Designing a minibinder against a Microvirga DUF2384 protein

An aspartate flanked by arginines marks the binding site on the DUF2384 domain-containing protein from Microvirga. Beside it lies a nonpolar patch formed by neighbouring helices, and the target's N-terminal loop runs along the far edge. The binder is a helical miniprotein of 63 residues. All structures here are computed, and every change in binding is a model's judgement of the interface rather than a measurement.

Target sequence: MSAAPAASIQSHDAAIVAKAVSRAAERLGLPGKVLGATIGLSEPSISRLKKGSYVLAPDSKSFELAILFLRAYRSLDAIVGGDATVAGRWLNSFNTALNARPVDAIQRITGLYQIIEYLDSRRAPL

Starting binder: MSKEEEIKRIYRDILEALIRIFARDGKDEYKEEYAFMGRLAKLYGNKYSKEDVIEFIKKYKKR

Here is the predicted structure of the unmutated complex.
Amino acid sequence: MSAAPAASIQSHDAAIVAKAVSRAAERLGLPGKVLGATIGLSEPSISRLKKGSYVLAPDSKSFELAILFLRAYRSLDAIVGGDATVAGRWLNSFNTALNARPVDAIQRITGLYQIIEYLDSRRAPL
Amino acid sequence: MSKEEEIKRIYRDILEALIRIFARDGKDEYKEEYAFMGRLAKLYGNKYSKEDVIEFIKKYKKR
Repeated sequence: MSAAPAASIQSHDAAIVAKAVSRAAERLGLPGKVLGATIGLSEPSISRLKKGSYVLAPDSKSFELAILFLRAYRSLDAIVGGDATVAGRWLNSFNTALNARPVDAIQRITGLYQIIEYLDSRRAPL
Repeated sequence: MSKEEEIKRIYRDILEALIRIFARDGKDEYKEEYAFMGRLAKLYGNKYSKEDVIEFIKKYKKR
């Protein structure tokens, strides 16, 4: 993991990243507990993040995981053409390539990477 | 792949995610978000100008 992405982002910009994470999770229908497990935050911290009152420090592990989550979201959204219902259904359906439901796999760092790799291999260029 | 190229890919992916998240709703309320997108585009060279970000927003809203 590189510190360079965090070094280029100001604290105000980090708030925008946090807002983006919350919006993406809402569109996907991810429960707060699932999002927390994905980006390494407790349920109370996720509640504060959704309200805009959690400071997601750019040099934190949670910020790095948040960036990976946004990458996964971007790839999934591209595949489904912006259809959040289709995206949500994909997350909750058993995927034989992942040997898991994506909503369960995403909660582990190894599963998050597998999801990103899976989606990137199937994404049409923008 | 060099570390610099990997960092550029990461920031491009963030930019594309922000466009998909905020540009779909597409109005003045996201002024701070658009400013951040412009800074991300500028950080990674002349290929991603402020005008390019605006064009991405137009393309995404059309889809």

At the start, the binder's first helix lays I14, A17, I21 and F22 across the nonpolar patch. Its R20 pairs with that aspartate, target D77, while its D13 and E16 meet target R71 and R74. From the second helix, E33, F36 and R39 reach the target helix running from D13 to K19. Each round is compared with the baseline, the best design so far. Residues belong to the binder unless marked as the target's.

Round 1 makes D13→Q + R24→Y + E32→Q, and predicted binding is essentially unchanged. Q13 trades salt bridges with target R71 and R74 for a hydrogen bond to the former. Y24 gives up a bridge to target D77 but also removes a positive charge from beside target R27, so losses and relief may cancel. Position 32 only grazes target I16 either way. The starting design remains the baseline.

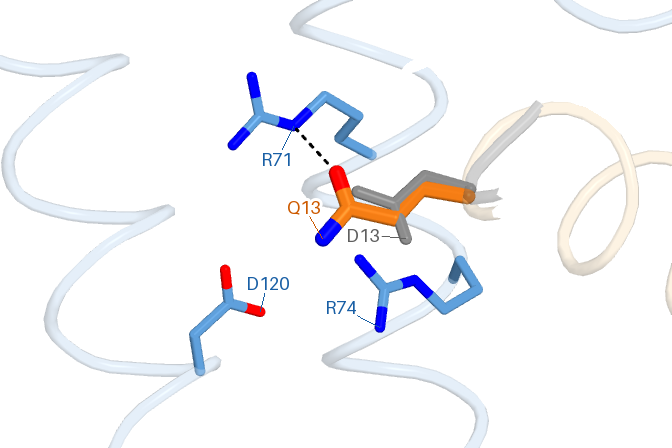
D13→Q near target R71, R74 and D120, with the old side chain in gray, the new one in orange and target residues in blue. Only one of the repeated predictions is pictured each time, with dashes for its possible hydrogen bonds; some don't hold up in repeat predictions, and the text doesn't count them.

With K3→Y + R20→F, round 2 ranks lower. F20 still lies against target R74, D77 and A78, but the salt bridge to target D77 and the backbone hydrogen bond to target R27 are gone. A ring can cover this surface without answering its charge, which is the likelier cost, since Y3 merely brushes the target's N-terminal loop. Neither replacement is kept.

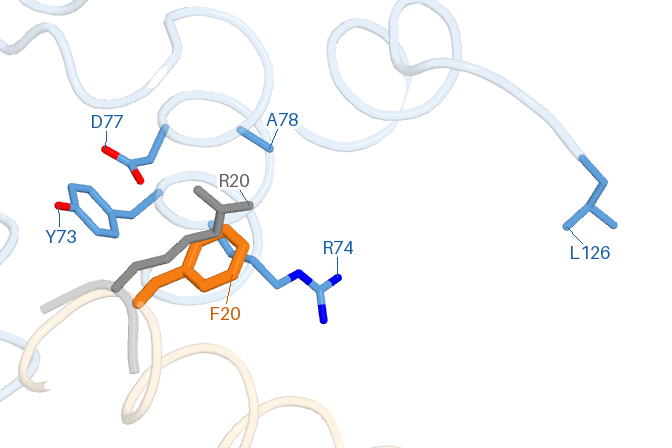
R20→F among target Y73, R74, D77, A78 and L126.

Round 3, R20→K + F22→G, is predicted to bind far worse. The model cannot place the binder reliably, so there are no new contacts to read. Lysine keeps the charge of R20 but has less reach and fewer hydrogen-bond donors. Glycine removes the ring that rested on target K19 and A20 and tends to loosen a helix. Either could be responsible, and both are dropped.

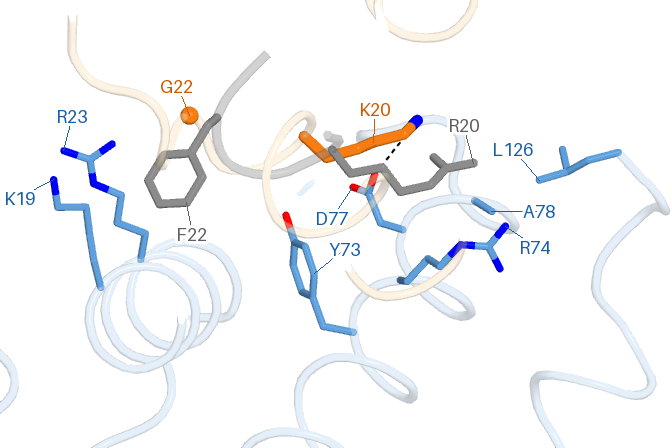
R20→K and F22→G, with target K19, R23, R74 and D77.

I10→S + A17→S + F22→T + E29→K, in round 4, also ranks far lower. No dependable binding position emerges. In the baseline, A17 sits against target L70, F22 covers target A20 and I10 just reaches target I67, whereas E29 is clear of the target. Putting hydroxyl groups at those nonpolar positions plausibly undermines the core of the interface. The baseline stands.

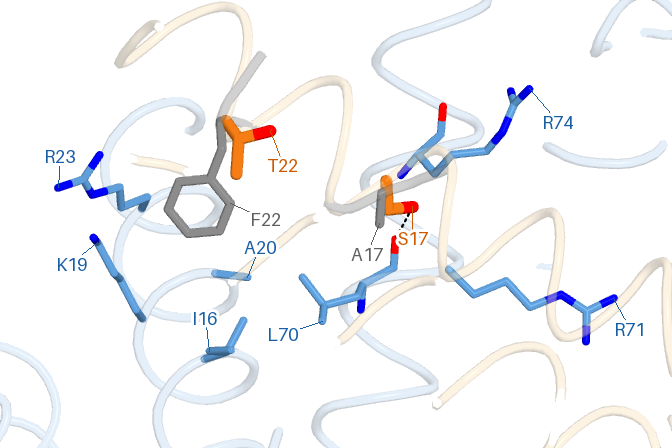
A17→S and F22→T, with target K19, A20, R23 and L70.

Round 5 tries E32→H + E33→L + F36→K + R39→A, and predicted binding is greatly reduced. The placement is again uncertain. These second-helix replacements remove the charges that paired with target K19 and D13, and put lysine where F36 lay across target I16 and V17. That suggests the second helix matters to the fit, though no single replacement can be blamed. The set is discarded.

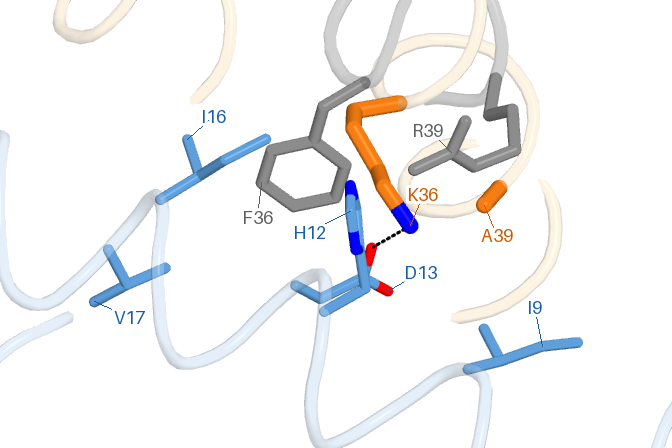
F36→K and R39→A facing target D13, I16 and V17.

Round 6 brings R24→Y + G38→I + R39→K, and the result is expected to be a stronger binder. K39 preserves the salt bridge to target D13. Y24 again ends the repulsion with target R27 at the price of a bridge to target D77, although it brought no net gain alongside the replacements of round 1. I38 makes no lasting contact but may steady the second helix better than glycine. Elsewhere, Y44 gains a hydrogen bond to the backbone of target A6, while Y11 lets go of target P5. The credit cannot be divided, and all three replacements enter the baseline.

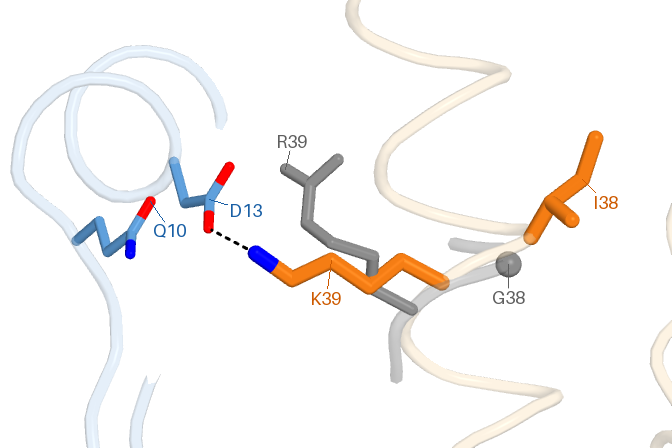
R39→K and G38→I, with target Q10 and D13.

In round 7, I7→F + F36→A is predicted to bind worse. A36 still touches target I16 but no longer reaches target D13. Its neighbours slip too: E33 loses its contact with target I16, and K39 its salt bridge. The F36 ring may therefore help seat the whole helix. F7 meets target Q10 where isoleucine met target A7, and could share the cost. The baseline is retained.

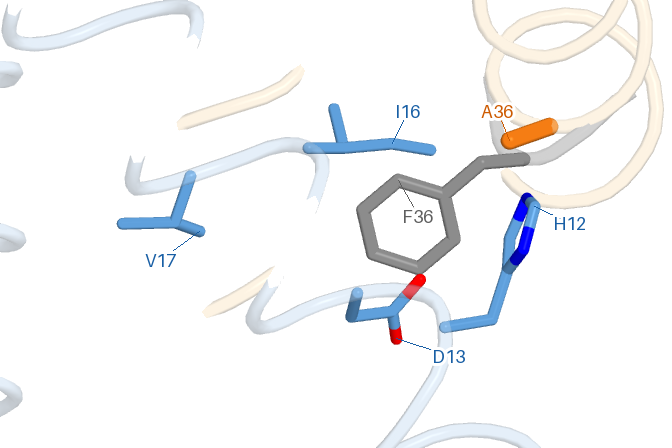
F36→A opposite target H12, D13, I16 and V17.

Predicted binding is sharply reduced by E16→D + R20→E + F22→Y in round 8. E20 sets a negative charge next to target D77, turning attraction into repulsion. The shorter D16 holds on to target R74 but loses a bridge to target R123, and Y22 leaves target K19 and A20 for target R23. The charge reversal is the most obvious suspect, though it is not tested alone. Nothing is carried forward.

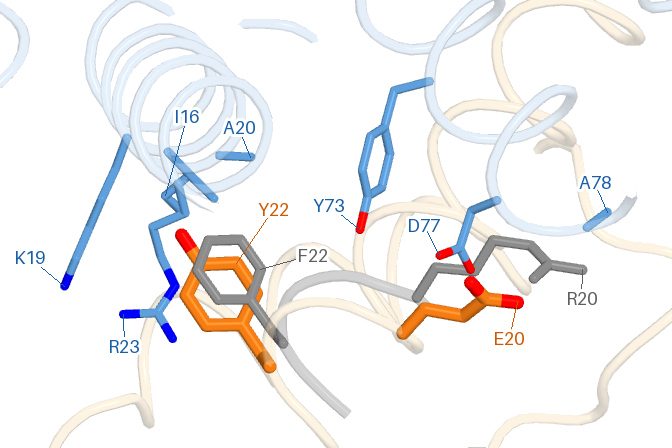
R20→E and F22→Y, with target K19, A20, R23 and D77.

Round 9, I14→V + R63→Q, ranks higher. Valine keeps the contact with target I67 using one less carbon. Around it, Y11 now reaches target I67, I10 meets target R71 and I7 meets target P5, as if the smaller side chain lets the first helix settle closer. This comes despite the loss of the E16 bridge to target R123 and the Y44 hydrogen bond. Position 63, at the binder's tail, stays off the target, so V14 is the more plausible cause. Both join the baseline.

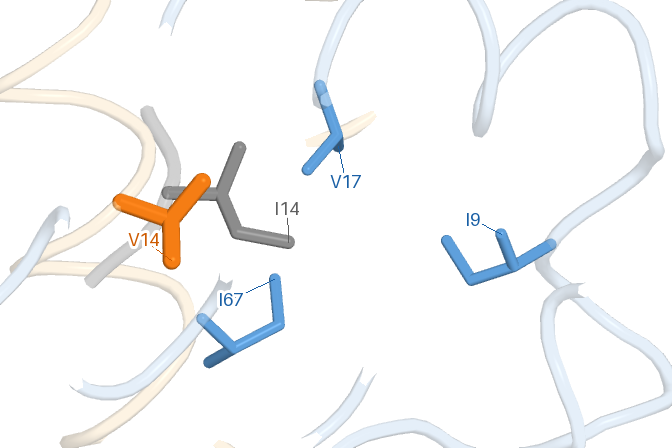
I14→V beside target I9, V17 and I67.

For round 10 the replacements are R20→F + Y30→T + K39→Y + K47→D, and the variant is expected to be a much weaker binder. F20 turns toward target R74 and L126, abandoning target D77. T30 cannot supply the hydrogen bond that Y30 gave target R23, and Y39 forfeits both the bridge to target D13 and a hydrogen bond to the backbone of target S8. Position 47 stays out of contact. Losing polar anchors on both sides of the site probably explains the drop, and the set is rejected.

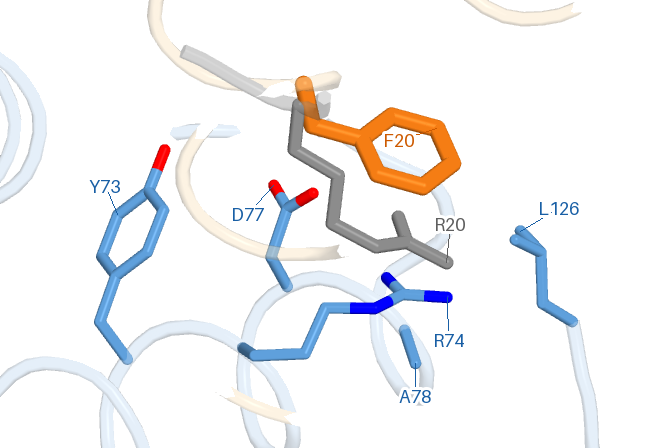
R20→F with target R74, D77, A78 and L126.

Round 11 applies E6→R + R9→K + E29→S + E32→A, and predicted binding is improved. The contacts do little to explain why. R6 loses the touch that glutamate had with target M1, and K9 is still a positive charge near target R71. A32 leaves target H12 and only skims target I16, while loop position 29 remains away from the interface. The binder sheds negative charge at its periphery, but whether that matters is unknown. This variant becomes the baseline.

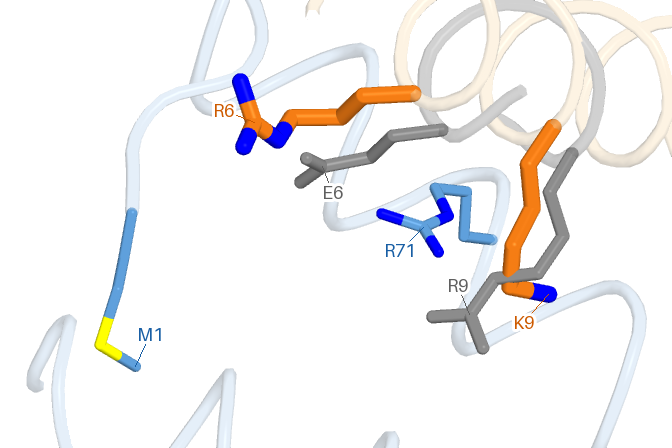
R9→K and E6→R, with target M1 and R71.

Round 12, I7→Q + E16→Y + A17→D + E33→A, is predicted to bind much worse. The model finds no convincing arrangement for the complex. Aspartate puts a charge where A17 fitted against target L70, which is likely to be costly. The acids that paired with target R74 and K19 disappear at the same time, and I7 had only a light touch on target A6 to lose. The baseline is unchanged.

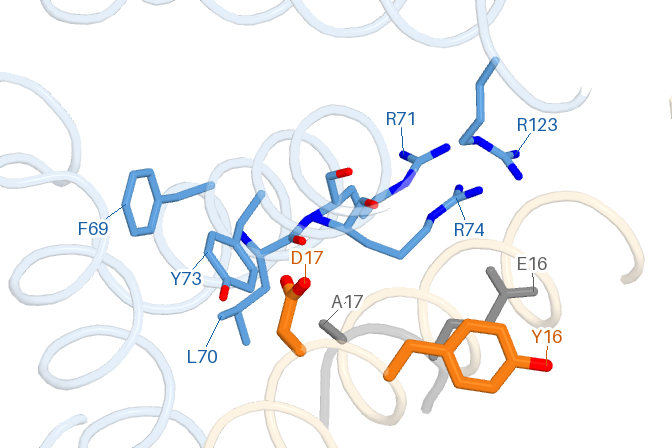
A17→D and E16→Y laid onto the earlier design's pose, with target L70, R71, Y73 and R74.

D13→I + I21→L + K39→F + L40→A ranks far lower in round 13. The binder shifts on the target. I13 spreads over target I67, L70 and R71, and F39 lies against target D13 and I16, but both lose their salt bridges. L21 stays in much the same nonpolar pocket without the backbone hydrogen bond to target R27, and A40 loses a faint contact with target I9. Added nonpolar contact apparently does not make up for the charge pairs. None of these is kept.

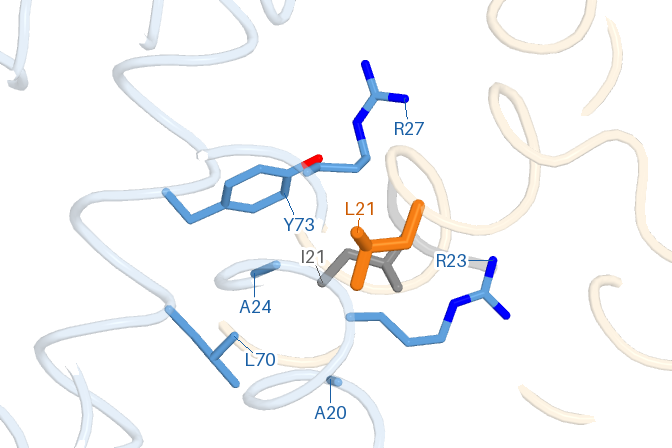
I21→L among target A20, R23, A24, R27 and Y73.

Round 14 makes I7→L + I57→L, and predicted binding is greatly reduced. L7 rests on target P5 where isoleucine grazed target A6, and Y44 loses a hydrogen bond to target S8. Position 57, in the third helix, is away from the target. These small differences hardly account for so large a drop, though altered packing within the binder might. Both isoleucines stay.

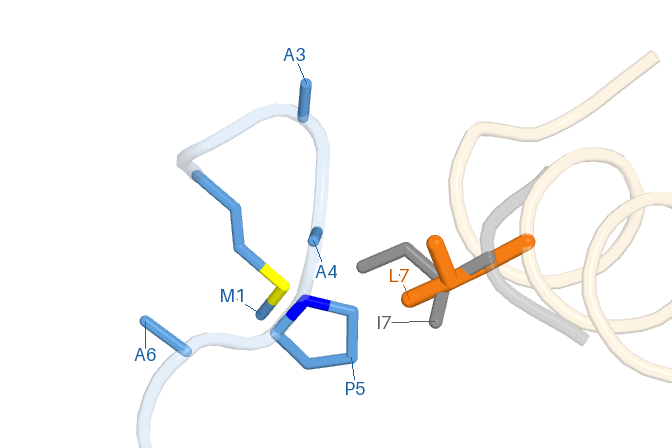
I7→L beside target A3, A4, P5 and A6.

Round 15, I19→L + I54→K, is expected to be a weaker binder. Neither position touches the target before or after, yet Y11 loses target P5 and Y44 trades its hydrogen bond to target S8 for contact with target A6. The effect is presumably indirect, perhaps through the way the binder's helices fit together. The baseline holds.

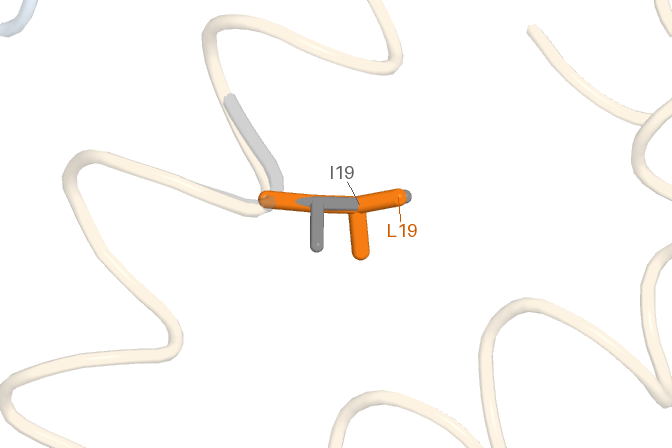
I19→L, with no target residue close enough to be drawn.

After D25→A + K27→E in round 16, the design ranks far lower. A25 gives up the salt bridge to target R23. E27 replaces a lysine that sat unfavorably near that arginine, and pairs with both target K19 and R23. However, Y30 loses its hydrogen bond to target R23, and Y11 comes away from target I9 and I67. A locally attractive charge swap may thus disturb the wider fit. The pair is set aside.

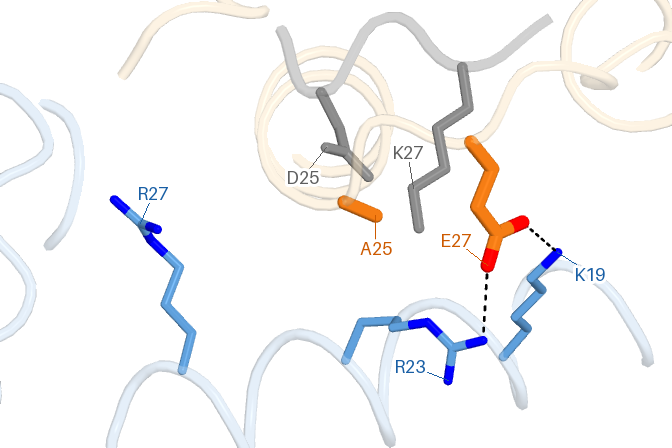
K27→E and D25→A near target K19, R23 and R27.

Round 17 combines I7→L + V53→I and is predicted to bind far worse. L7 lies against target A4 and P5, while position 53 stays off the target. K9 gains a bridge to target D120, but R12 comes close to the like-charged target R74, Y11 loses target I9 and I67, and the Y44 hydrogen bond goes. Leucine at position 7 is shared with round 14, which casts suspicion on it, although each time a third-helix replacement accompanies it. Neither change is adopted.

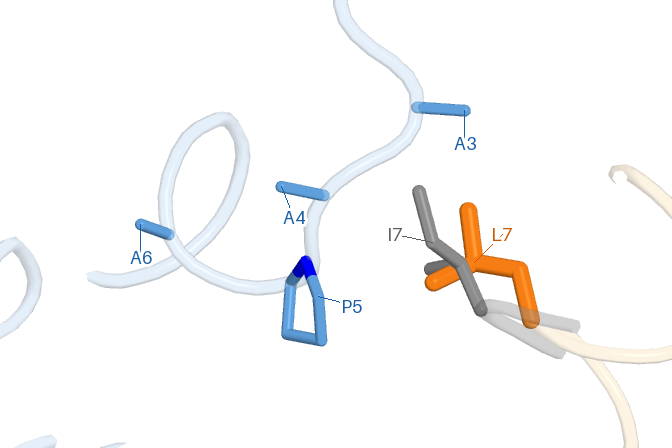
I7→L against target A3, A4, P5 and A6.

Round 18 tests Y11→W + E16→Q + R20→V + Y44→T, and predicted binding is heavily reduced. The bulkier W11 touches target A4 and I9 but loses target P5, A6 and I67. Q16 keeps only a neutral hydrogen bond in place of the bridge to target R74. V20 scarcely reaches target D77, and T44 no longer bonds to target S8. Several anchors weaken together, so their shares are unknown. The baseline stays.

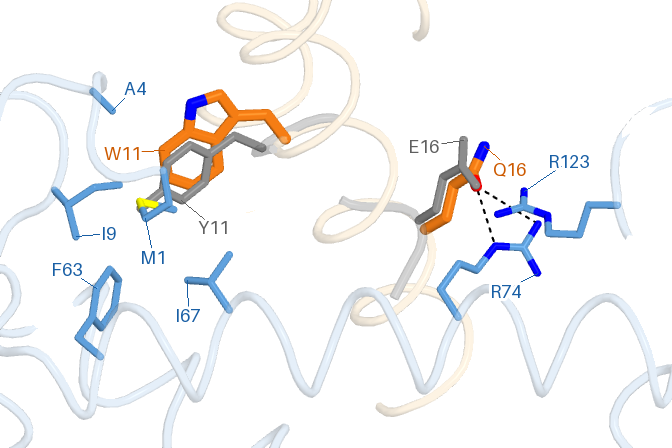
Y11→W and E16→Q, with target A4, I9, I67 and R74.

The best design overall is the baseline from round 11, carrying E6→R + R9→K + I14→V + R24→Y + E29→S + E32→A + G38→I + R39→K + R63→Q. It is predicted to bind far better than the start, with a confidently modelled interface.

Final binder: MSKEERIKKIYRDVLEALIRIFAYDGKDSYKAEYAFMIKLAKLYGNKYSKEDVIEFIKKYKKQ

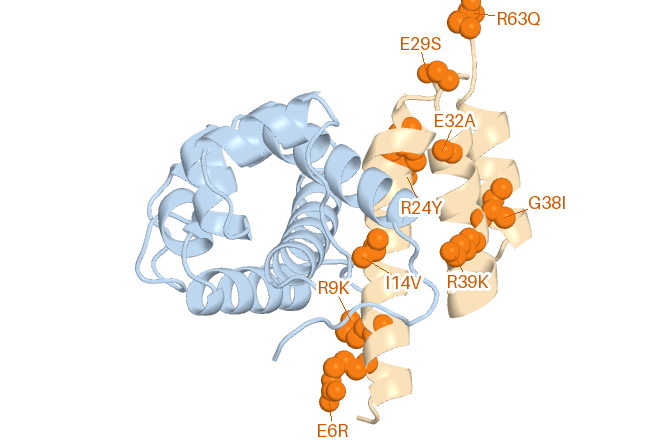
The final complex, with the target in pale blue, the binder in pale orange and side chains that differ from the start as orange spheres.

For this target, the predictions favor a nonpolar centre ringed by matched charges, with the caution that every replacement was tried in company. The centre takes compact side chains, V14 against target I67 and A17 against target L70, with I21 and the F22 ring around target A20. F36 covers target I16 and V17, and Y11 links target I67 to the N-terminal loop.

At the rim, the predictions favor arginine at position 20 for target D77, since every variant that replaces it ranks lower, and a positive residue at 39 for target D13. Acids at 16, 25 and 33 answer target R74, R23 and K19. D13 pairs with target R71, though one variant with glutamine there holds level. Y30 and Y44 supply hydrogen bonds to target R23 and S8.

The predictions argue against polar or charged groups in the centre, shrinking the rings at 22 and 36, an acid facing target D77, and exchanging the rim's charge pairs for nonpolar bulk. Even conservative replacements at I7 or away from the interface can accompany large predicted losses, so a new contact is best judged by whether the rest of the fit survives.